User: The target is a rhodanese-like domain-containing protein from Photobacterium, possibly just one domain of it, and the binder is a nanobody.

Target: MMKHLLILIVMASTQVNASWFSQDYVHGVSQEKVEILSEALKRGDVLFIDTREPGEYLESRIPTAVNIPLRDVGSINIEEMRSYKYVVPYCLKDFRGFETAKILQSKGLTNVVLMEPAGFNGWRLLKMPIEK

Starting nanobody: QVQLQESGGGLVQAGESLRLSCAASGGPFEFLLMGWFRQAPGKEREFVASINGPFGSPYAMDFVKGRFTISRDNSKNTLYLQMNSLKPEDTAVYYCAALSAAERDGRRLFRTYWGQGTQVTVSS

Structure prediction before any mutation:
């Protein structure tokens, strides 16, 4: 697992419009409990994708998460993501993470899950570890 | 140990320019993400601009877009913020931040390093 390649993904850039939040965002995307994802993180089994803006990410993030703002997701190479048990896009709450998940699935990725409760807010609500 | 030191702040009149510098020392010099934040008295710290890794993909928040330009010089391990058309609302302490990998007990983690800040004061 080459963390340097995943870090360089942040350098790709395209414009992607944010979608309206609705319950339809969760359709077709599996969810997994934050506690399970936290345990998988300890084993190196999960790739968290922080879809927030760089400033939010610089201040704090889920450990090991890479920053790919929603506007950049369409141009990234997903092949190394296939090697993880879980690929977990997230934002502060839900809709940027949901939009990213749908884009990743449309590119052929089958191991995408969304965390429950959603987002960095859900991660922190359950007092999971963060990087600063 | 990585240390970040800002410089270039000062007192200027509205409409003038300043160039902030942030020099990095003491550690790995391949930062994955660098940025500028600012904090005005009585307000929370806010993000201003960032630049990605060695290829330098810049981004700036809308409230400074077109006026502030972020850049970096890897040969000097220095981040810059060129601030043009300054307004009294830009008055703040400006902080440099840089993301780098750190390792503890065989795990690779990321850490954000912060500078001490440099004061920018814009009078009308």
């Amino acid at each position: 697992m080459m963390k340097h390649l995943l870090i360089l993904i942040v350098m790709a850039s395209t414009q992607v419009n944010a979608s309206w939040f609705s319950q339809d965002y969760v359709h077709g995307v599996s969810q997994e409990k934050v506690e399970i994802l936290s345990e998988a993180l300890k084993r190196g089994d999960v790739l968290f994708i922080d879809t927030r803006e760089p400033g939010e990410y610089l201040e704090s993030r889920i450990p090991t998460a890479v920053n790919i703002p929603l506007r950049d997701v369409g141009s990234i190479n997903i092949e190394e993501m296939r090697s993880y048990k879980y690929v977990v896009p997230y934002c502060l709450k839900d809709f940027r993470g949901f939009e990213t998940a749908k884009i990743l699935q449309s590119k052929g990725l089958t191991n995408v899950v969304l965390m429950e409760p959603a987002g960095f807010n859900g991660w922190r609500l359950l007092k999971m570890p963060i990087e600063k | 140990q990585v240390q970040l030191q800002e410089s270039g702040g000062g007192l200027v009149q509205a409409g003038e320019s300043l160039r902030l510098s942030c020099a990095a020392s003491g550690g790995p010099f391949e930062f994955l993400l660098m940025g500028w934040f600012r904090q005005a008295p009585g307000k929370e710290r806010e993000f201003v601009a960032s630049i990605n890794g060695p290829f330098g993909s810049p981004y700036a928040m809308d409230f400074v877009k077109g006026r502030f330009t972020i850049s970096r010089d890897n040969s000097k391990n220095t981040l810059y913020l060129q601030m043009n058309s300054l307004k009294p609302e830009d008055t703040a302490v400006y902080y440099c931040a840089a993301l780098s990998a750190a390792e503890r007990d065989g795990r690779r983690l990321f850490r954000t390093y912060w500078g001490q800040g440099t004061q920018v004061t814009v009078s009308s």

Where is the site?

Reply: It centres on a helical stretch of the target, Pro54 to Glu59, with Arg61, Thr64, Arg71, Glu131 and Lys132 nearby. Numbering is sequential along each chain, not an antibody scheme. Every structure and outcome here is a prediction, with no measurement behind it.

User: The binder's Leu32 has no steady contact, Leu99 rests on target Tyr57, and Arg108 grazes target Thr64. In brief, what's the predicted effect of Leu32Trp, Leu99Asn and Arg108Val together?

Reply: Strongly negative, with no reliable pose. Polar asparagine may suit the tyrosine ring poorly, but the three mutations share the blame.

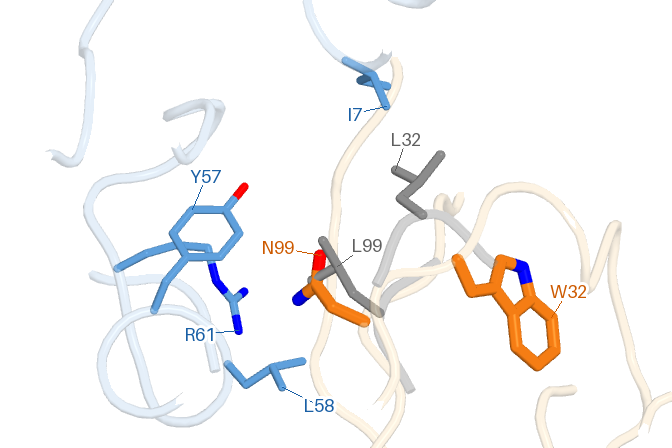
Leu99Asn and Leu32Trp near Tyr57, Leu58 and Arg61, with old side chains gray, new ones orange and target residues blue. Here and below, any dashes link polar atoms that lie close in one sampled model; the text follows the consensus of the predictions, so the two can differ.

User: Tyr59 in CDR2 lies against target Arg71. Is Tyr59Val predicted to be favourable?

Reply: No, highly unfavourable, and the complex becomes uncertain. Valine probably lacks the reach and flat face that let a ring lie along arginine.

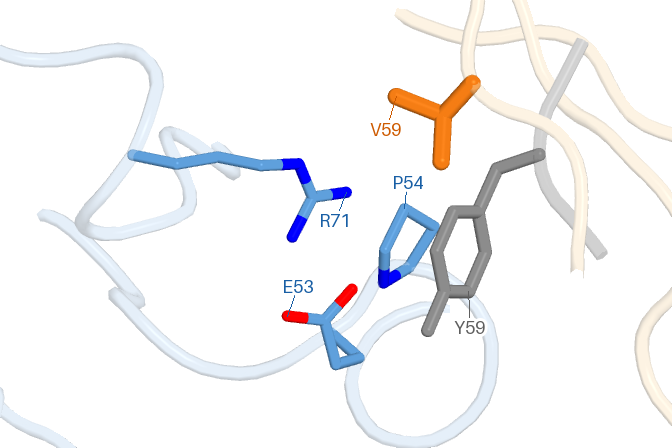
Tyr59Val near target Glu53, Pro54 and Arg71.

User: The binder's Glu30, Phe55 and Arg107, one in each CDR, make no steady contacts. True or false: with Glu30Lys, Phe55Tyr and Arg107Gln, predicted binding weakens.

Reply: False; it improves, and this becomes the best design so far. The new residues make no steady contacts either, so contacts don't explain the gain.

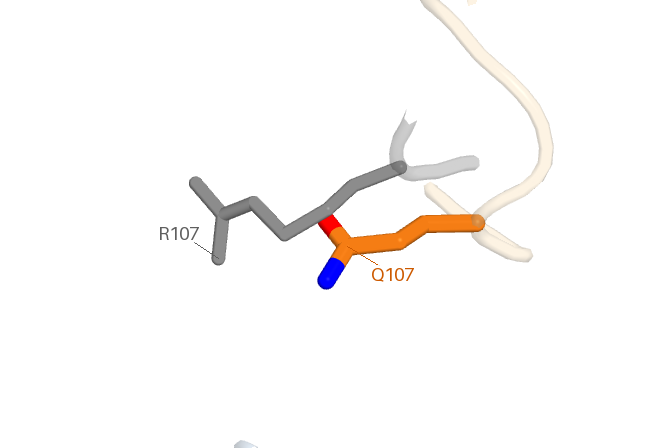
Arg107Gln, with no target residue close enough to draw.

User: In that design's CDR3, Leu99 meets target Tyr57, Arg108 hydrogen-bonds to target Thr64's backbone, and Leu109 brushes target Thr64 and Glu131. What would you anticipate from Leu99Phe, Arg108Trp and Leu109Asn?

Reply: A steep predicted decline, without a dependable pose. Two new rings could crowd the loop, though no single mutation is isolated.

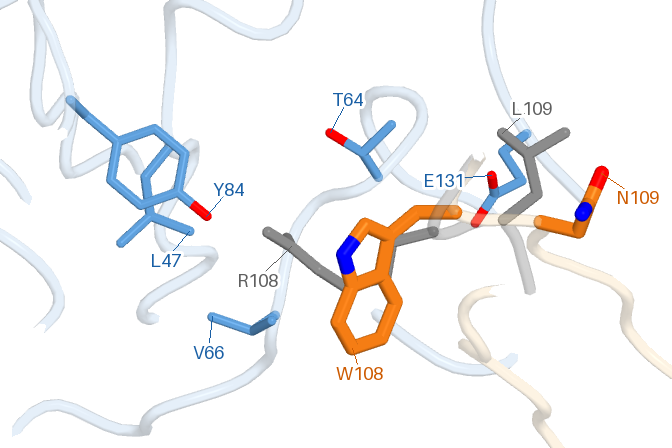
Arg108Trp and Leu109Asn near target Thr64, Val66 and Glu131.

User: Thr112 in CDR3 sits against target Leu58 and hydrogen-bonds to its backbone and to target Arg61. Characterise the predicted outcome of Thr112Asp.

Reply: Severely impaired binding, with no clear placement. Aspartate might seem a match for arginine, but it lacks threonine's hydroxyl donor and methyl group, both of which probably suit Leu58.

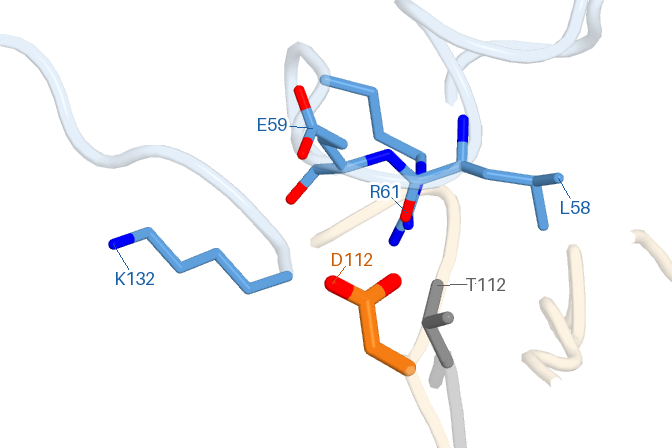
Thr112Asp near target Leu58, Glu59, Arg61 and Lys132.

User: The binder's Arg108 and Thr112 make those same bonds, while Phe110 leans on target Thr64 and bonds through its backbone to target Glu131. What's the predicted effect of Arg108Gln, Phe110Tyr and Thr112Asn?

Reply: Very negative; no trustworthy pose emerges. A second replacement of Thr112 faring badly fits a need for threonine, although the other mutations could be responsible.

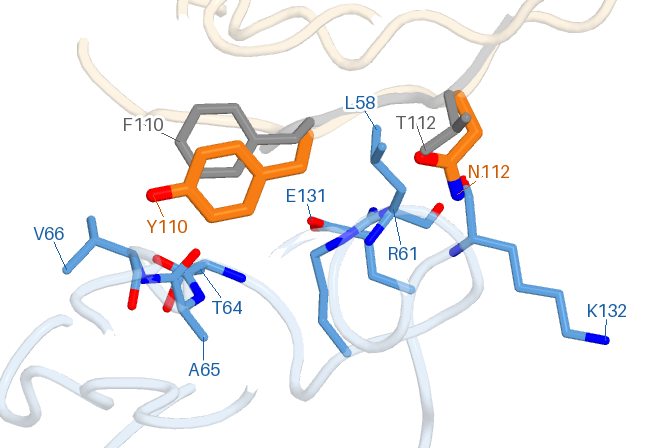
Phe110Tyr and Thr112Asn near target Leu58, Arg61, Thr64 and Glu131.

User: Arg111 in CDR3 only skims target Lys132. Is Arg111Gln favourable in the predictions?

Reply: It's about neutral, and isn't kept. Glutamine lightly touches target Arg61 and Lys132, so this side chain seems to contribute little.

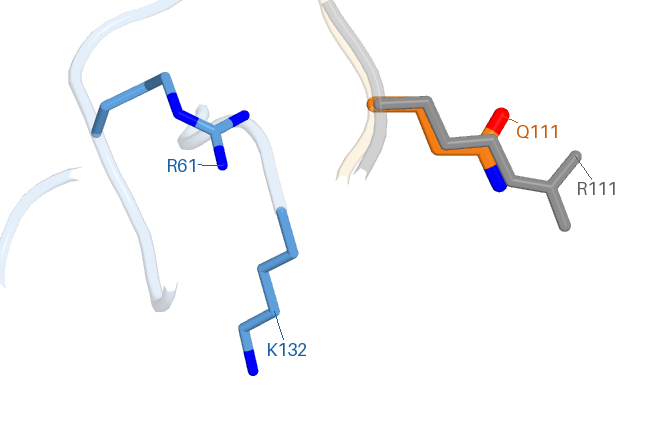
Arg111Gln near target Arg61 and Lys132.

User: Ala102 in CDR3 has no steady contact. True or false: with Ala102Arg, the nanobody is predicted to bind less well than the best design so far.

Reply: False; it's predicted to bind better, and the mutation is carried forward. Arg102 has no steady partner, so any effect is presumably indirect. In this design, the binder's Gln107 hydrogen-bonds to target Leu41's backbone, and Leu109 and Phe110 pack more extensively.

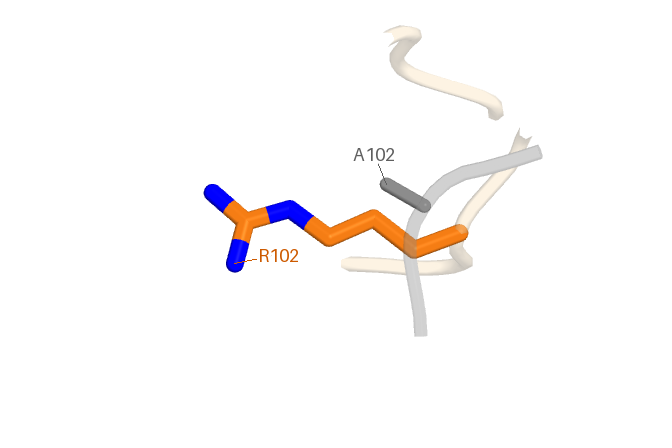
Ala102Arg, with no target residue close enough to draw.

User: Now the binder's Leu99 touches target Tyr57, Leu109 touches target Glu131, and Phe110 lies against target Arg61, Thr64 and Glu131. What would you expect from Leu99Gln, Leu109Trp and Phe110Val?

Reply: A large predicted decline, leaving the pose unresolved. Valine probably can't cover the ring's patch, but all three mutations alter contact residues.

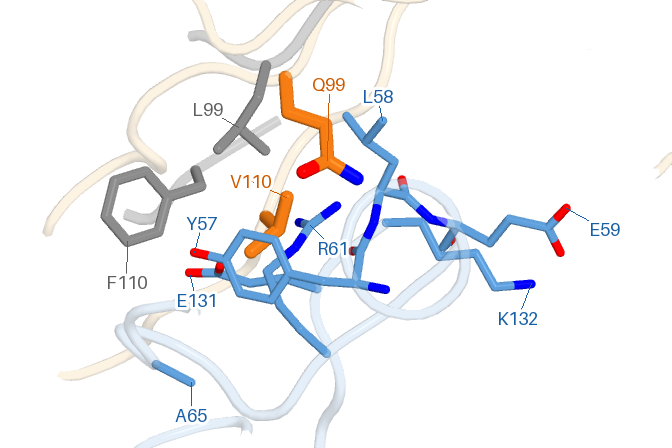
Phe110Val and Leu99Gln near target Tyr57, Arg61 and Glu131.

User: With the binder's Leu99 and Phe110 placed as before, and Gln107 bonded to target Leu41, characterise the predicted outcome of Leu99Glu, Gln107Lys and Phe110Gln.

Reply: Greatly impaired binding, with no convincing pose. Swapping two hydrophobic contact residues for polar ones, one of them charged, is a plausible cause.

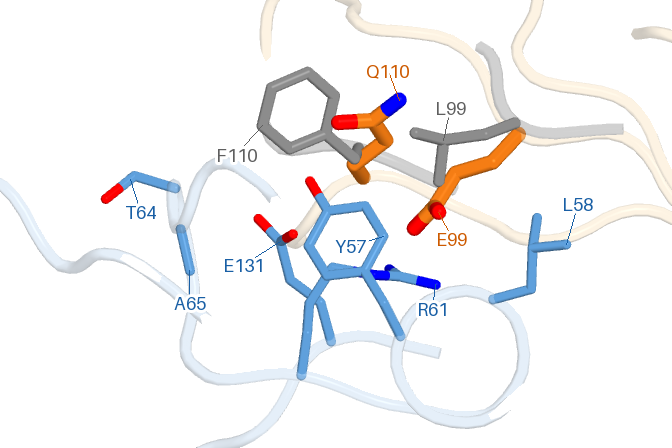
Phe110Gln and Leu99Glu near target Tyr57, Arg61, Thr64 and Glu131.

User: Leu33 in CDR1 nestles against target Pro54, Tyr57 and Leu58, while Leu109 and Phe110 both meet target Glu131. What's the predicted effect of Leu33Phe, Leu109His and Phe110Leu?

Reply: Sharply negative, and the placement is uncertain. Positions 33 and 110 stay hydrophobic, so shape may matter, unless the histidine is at fault.

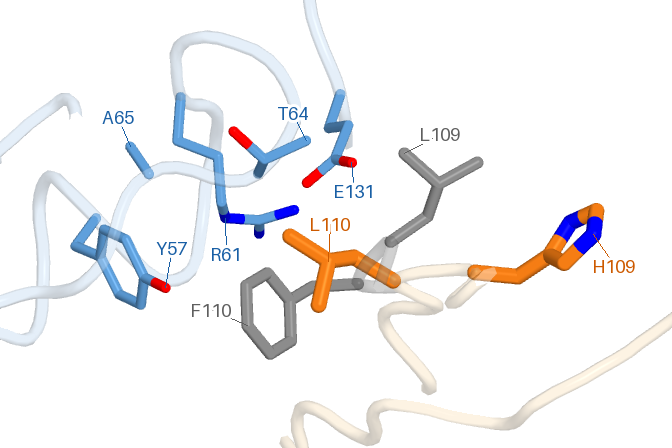
Phe110Leu and Leu109His near target Arg61, Thr64 and Glu131.

User: Given those three contacts of the binder's Leu33, is Leu33Ala alone predicted to be favourable?

Reply: No, very unfavourable, with no reliable complex. Alanine probably leaves a gap over the hydrophobic patch that leucine covers.

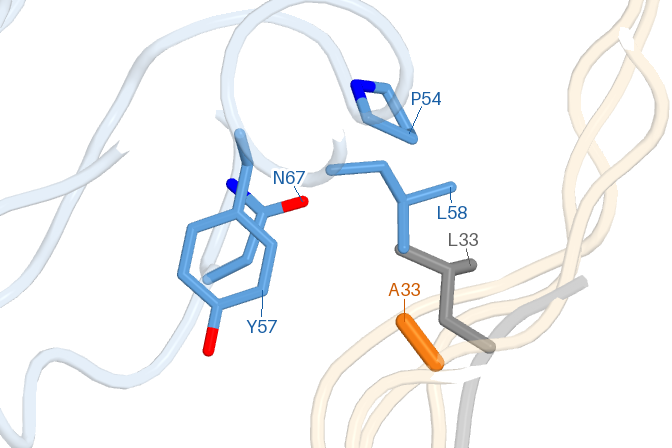
Leu33Ala near target Pro54, Tyr57 and Leu58.

User: Return to the binder's Leu99 on target Tyr57, Gln107 on target Leu41, and Phe110 on target Arg61, Thr64 and Glu131. True or false: Leu99Ile, Gln107Lys and Phe110Gln weaken predicted binding.

Reply: True, by a wide margin. Ile99 contacts target Tyr57, Leu58 and Arg61, Lys107 has no steady partner, and Gln110 keeps only Glu131. The binder's Phe47 and Ser50 gain target Pro54, but its Leu109 and Trp114 lose target Glu131 and Glu59.

This variant has a defined pose and differs from the Leu99Glu one only at position 99, suggesting that a hydrophobic residue fits there better than a charge.

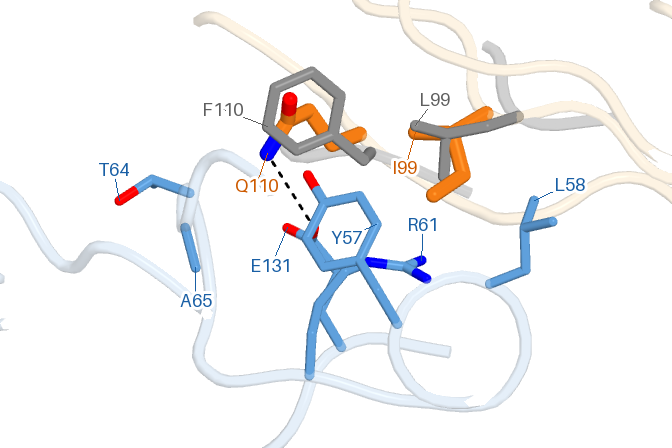
Phe110Gln and Leu99Ile near target Tyr57, Leu58, Arg61 and Glu131.

User: The binder's Gln107 hydrogen-bonds to target Leu41's backbone. What would you anticipate from Gln107Gly?

Reply: A predicted decline. Glycine makes no steady contact, although the binder's Ser50 and Leu109 pick up target Pro54 and Pro63. The lost bond or a floppier loop could explain it.

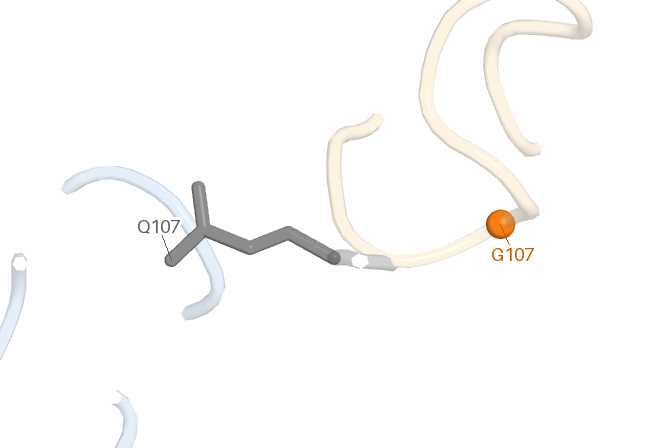
Gln107Gly, with no target residue close enough to draw.

User: The binder's Leu99 rests on target Tyr57. Characterise the predicted outcome of Leu99Trp alone.

Reply: Badly impaired binding, without a settled pose. Tryptophan is probably too bulky, so hydrophobicity alone seems insufficient here.

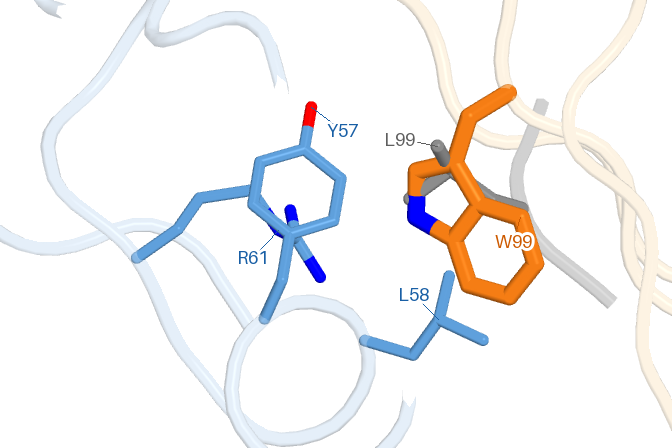
Leu99Trp near target Tyr57, Leu58 and Arg61.

User: Besides Gln107's bond to target Leu41, the binder's Arg108 grazes target Thr64, and Arg111 grazes target Arg61 and Lys132. What's the predicted effect of Gln107Gly, Arg108Ser and Arg111Gln?

Reply: Strongly negative. None of the new residues holds a contact, the pose shifts, and the binder's Phe47 gains target Pro54. The drop exceeds that of Gln107Gly alone, so the arginines may help support the loop.

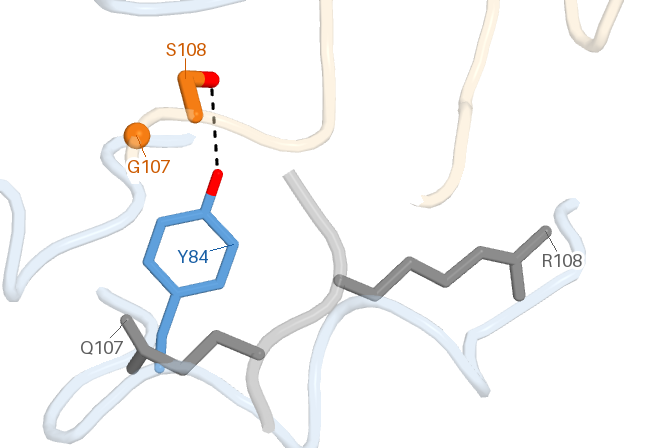
Gln107Gly and Arg108Ser, with target Tyr84.

User: Which design is best overall?

Reply: The one carrying Glu30Lys, Phe55Tyr, Ala102Arg and Arg107Gln. It is predicted to bind far better than the start, with a confidently modelled interface.

Final nanobody: QVQLQESGGGLVQAGESLRLSCAASGGPFKFLLMGWFRQAPGKEREFVASINGPYGSPYAMDFVKGRFTISRDNSKNTLYLQMNSLKPEDTAVYYCAALSARERDGQRLFRTYWGQGTQVTVSS

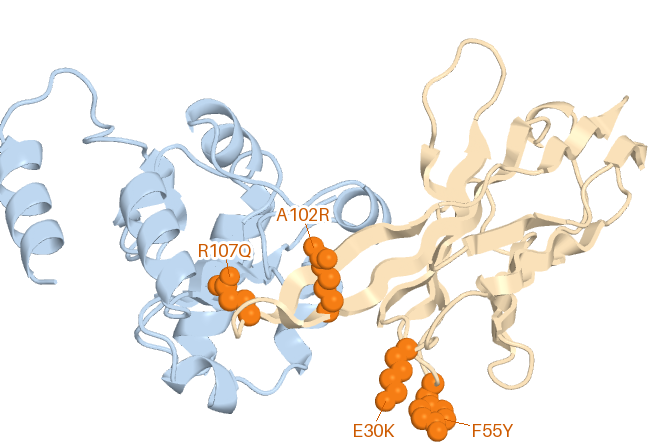
The final complex, with the target pale blue, the binder pale orange and side chains that differ from the start as orange spheres.

User: What does this target want from a binder?

Reply: The predictions favor medium-sized aliphatic side chains, Leu33 and Leu99, on the target's Pro54, Tyr57 and Leu58 patch. They favor aromatic Tyr59 against target Arg71, small polar Thr112 bonding to target Leu58 and Arg61, and Gln107 reaching target Leu41's backbone. Leu109 and Phe110 near target Glu131 also look worth keeping, though neither is changed alone.

The binder's framework contributes too, though it is never varied: Phe37, Phe47 and Trp114 lie on the target's helix, and Arg45 forms a salt bridge with target Glu59.

The predictions argue against shrinking the binder's residues 33, 59 or 107, putting bulk or charge at 99, or placing aspartate at 112. The gains come from positions that initially make no steady contact, with the core left intact.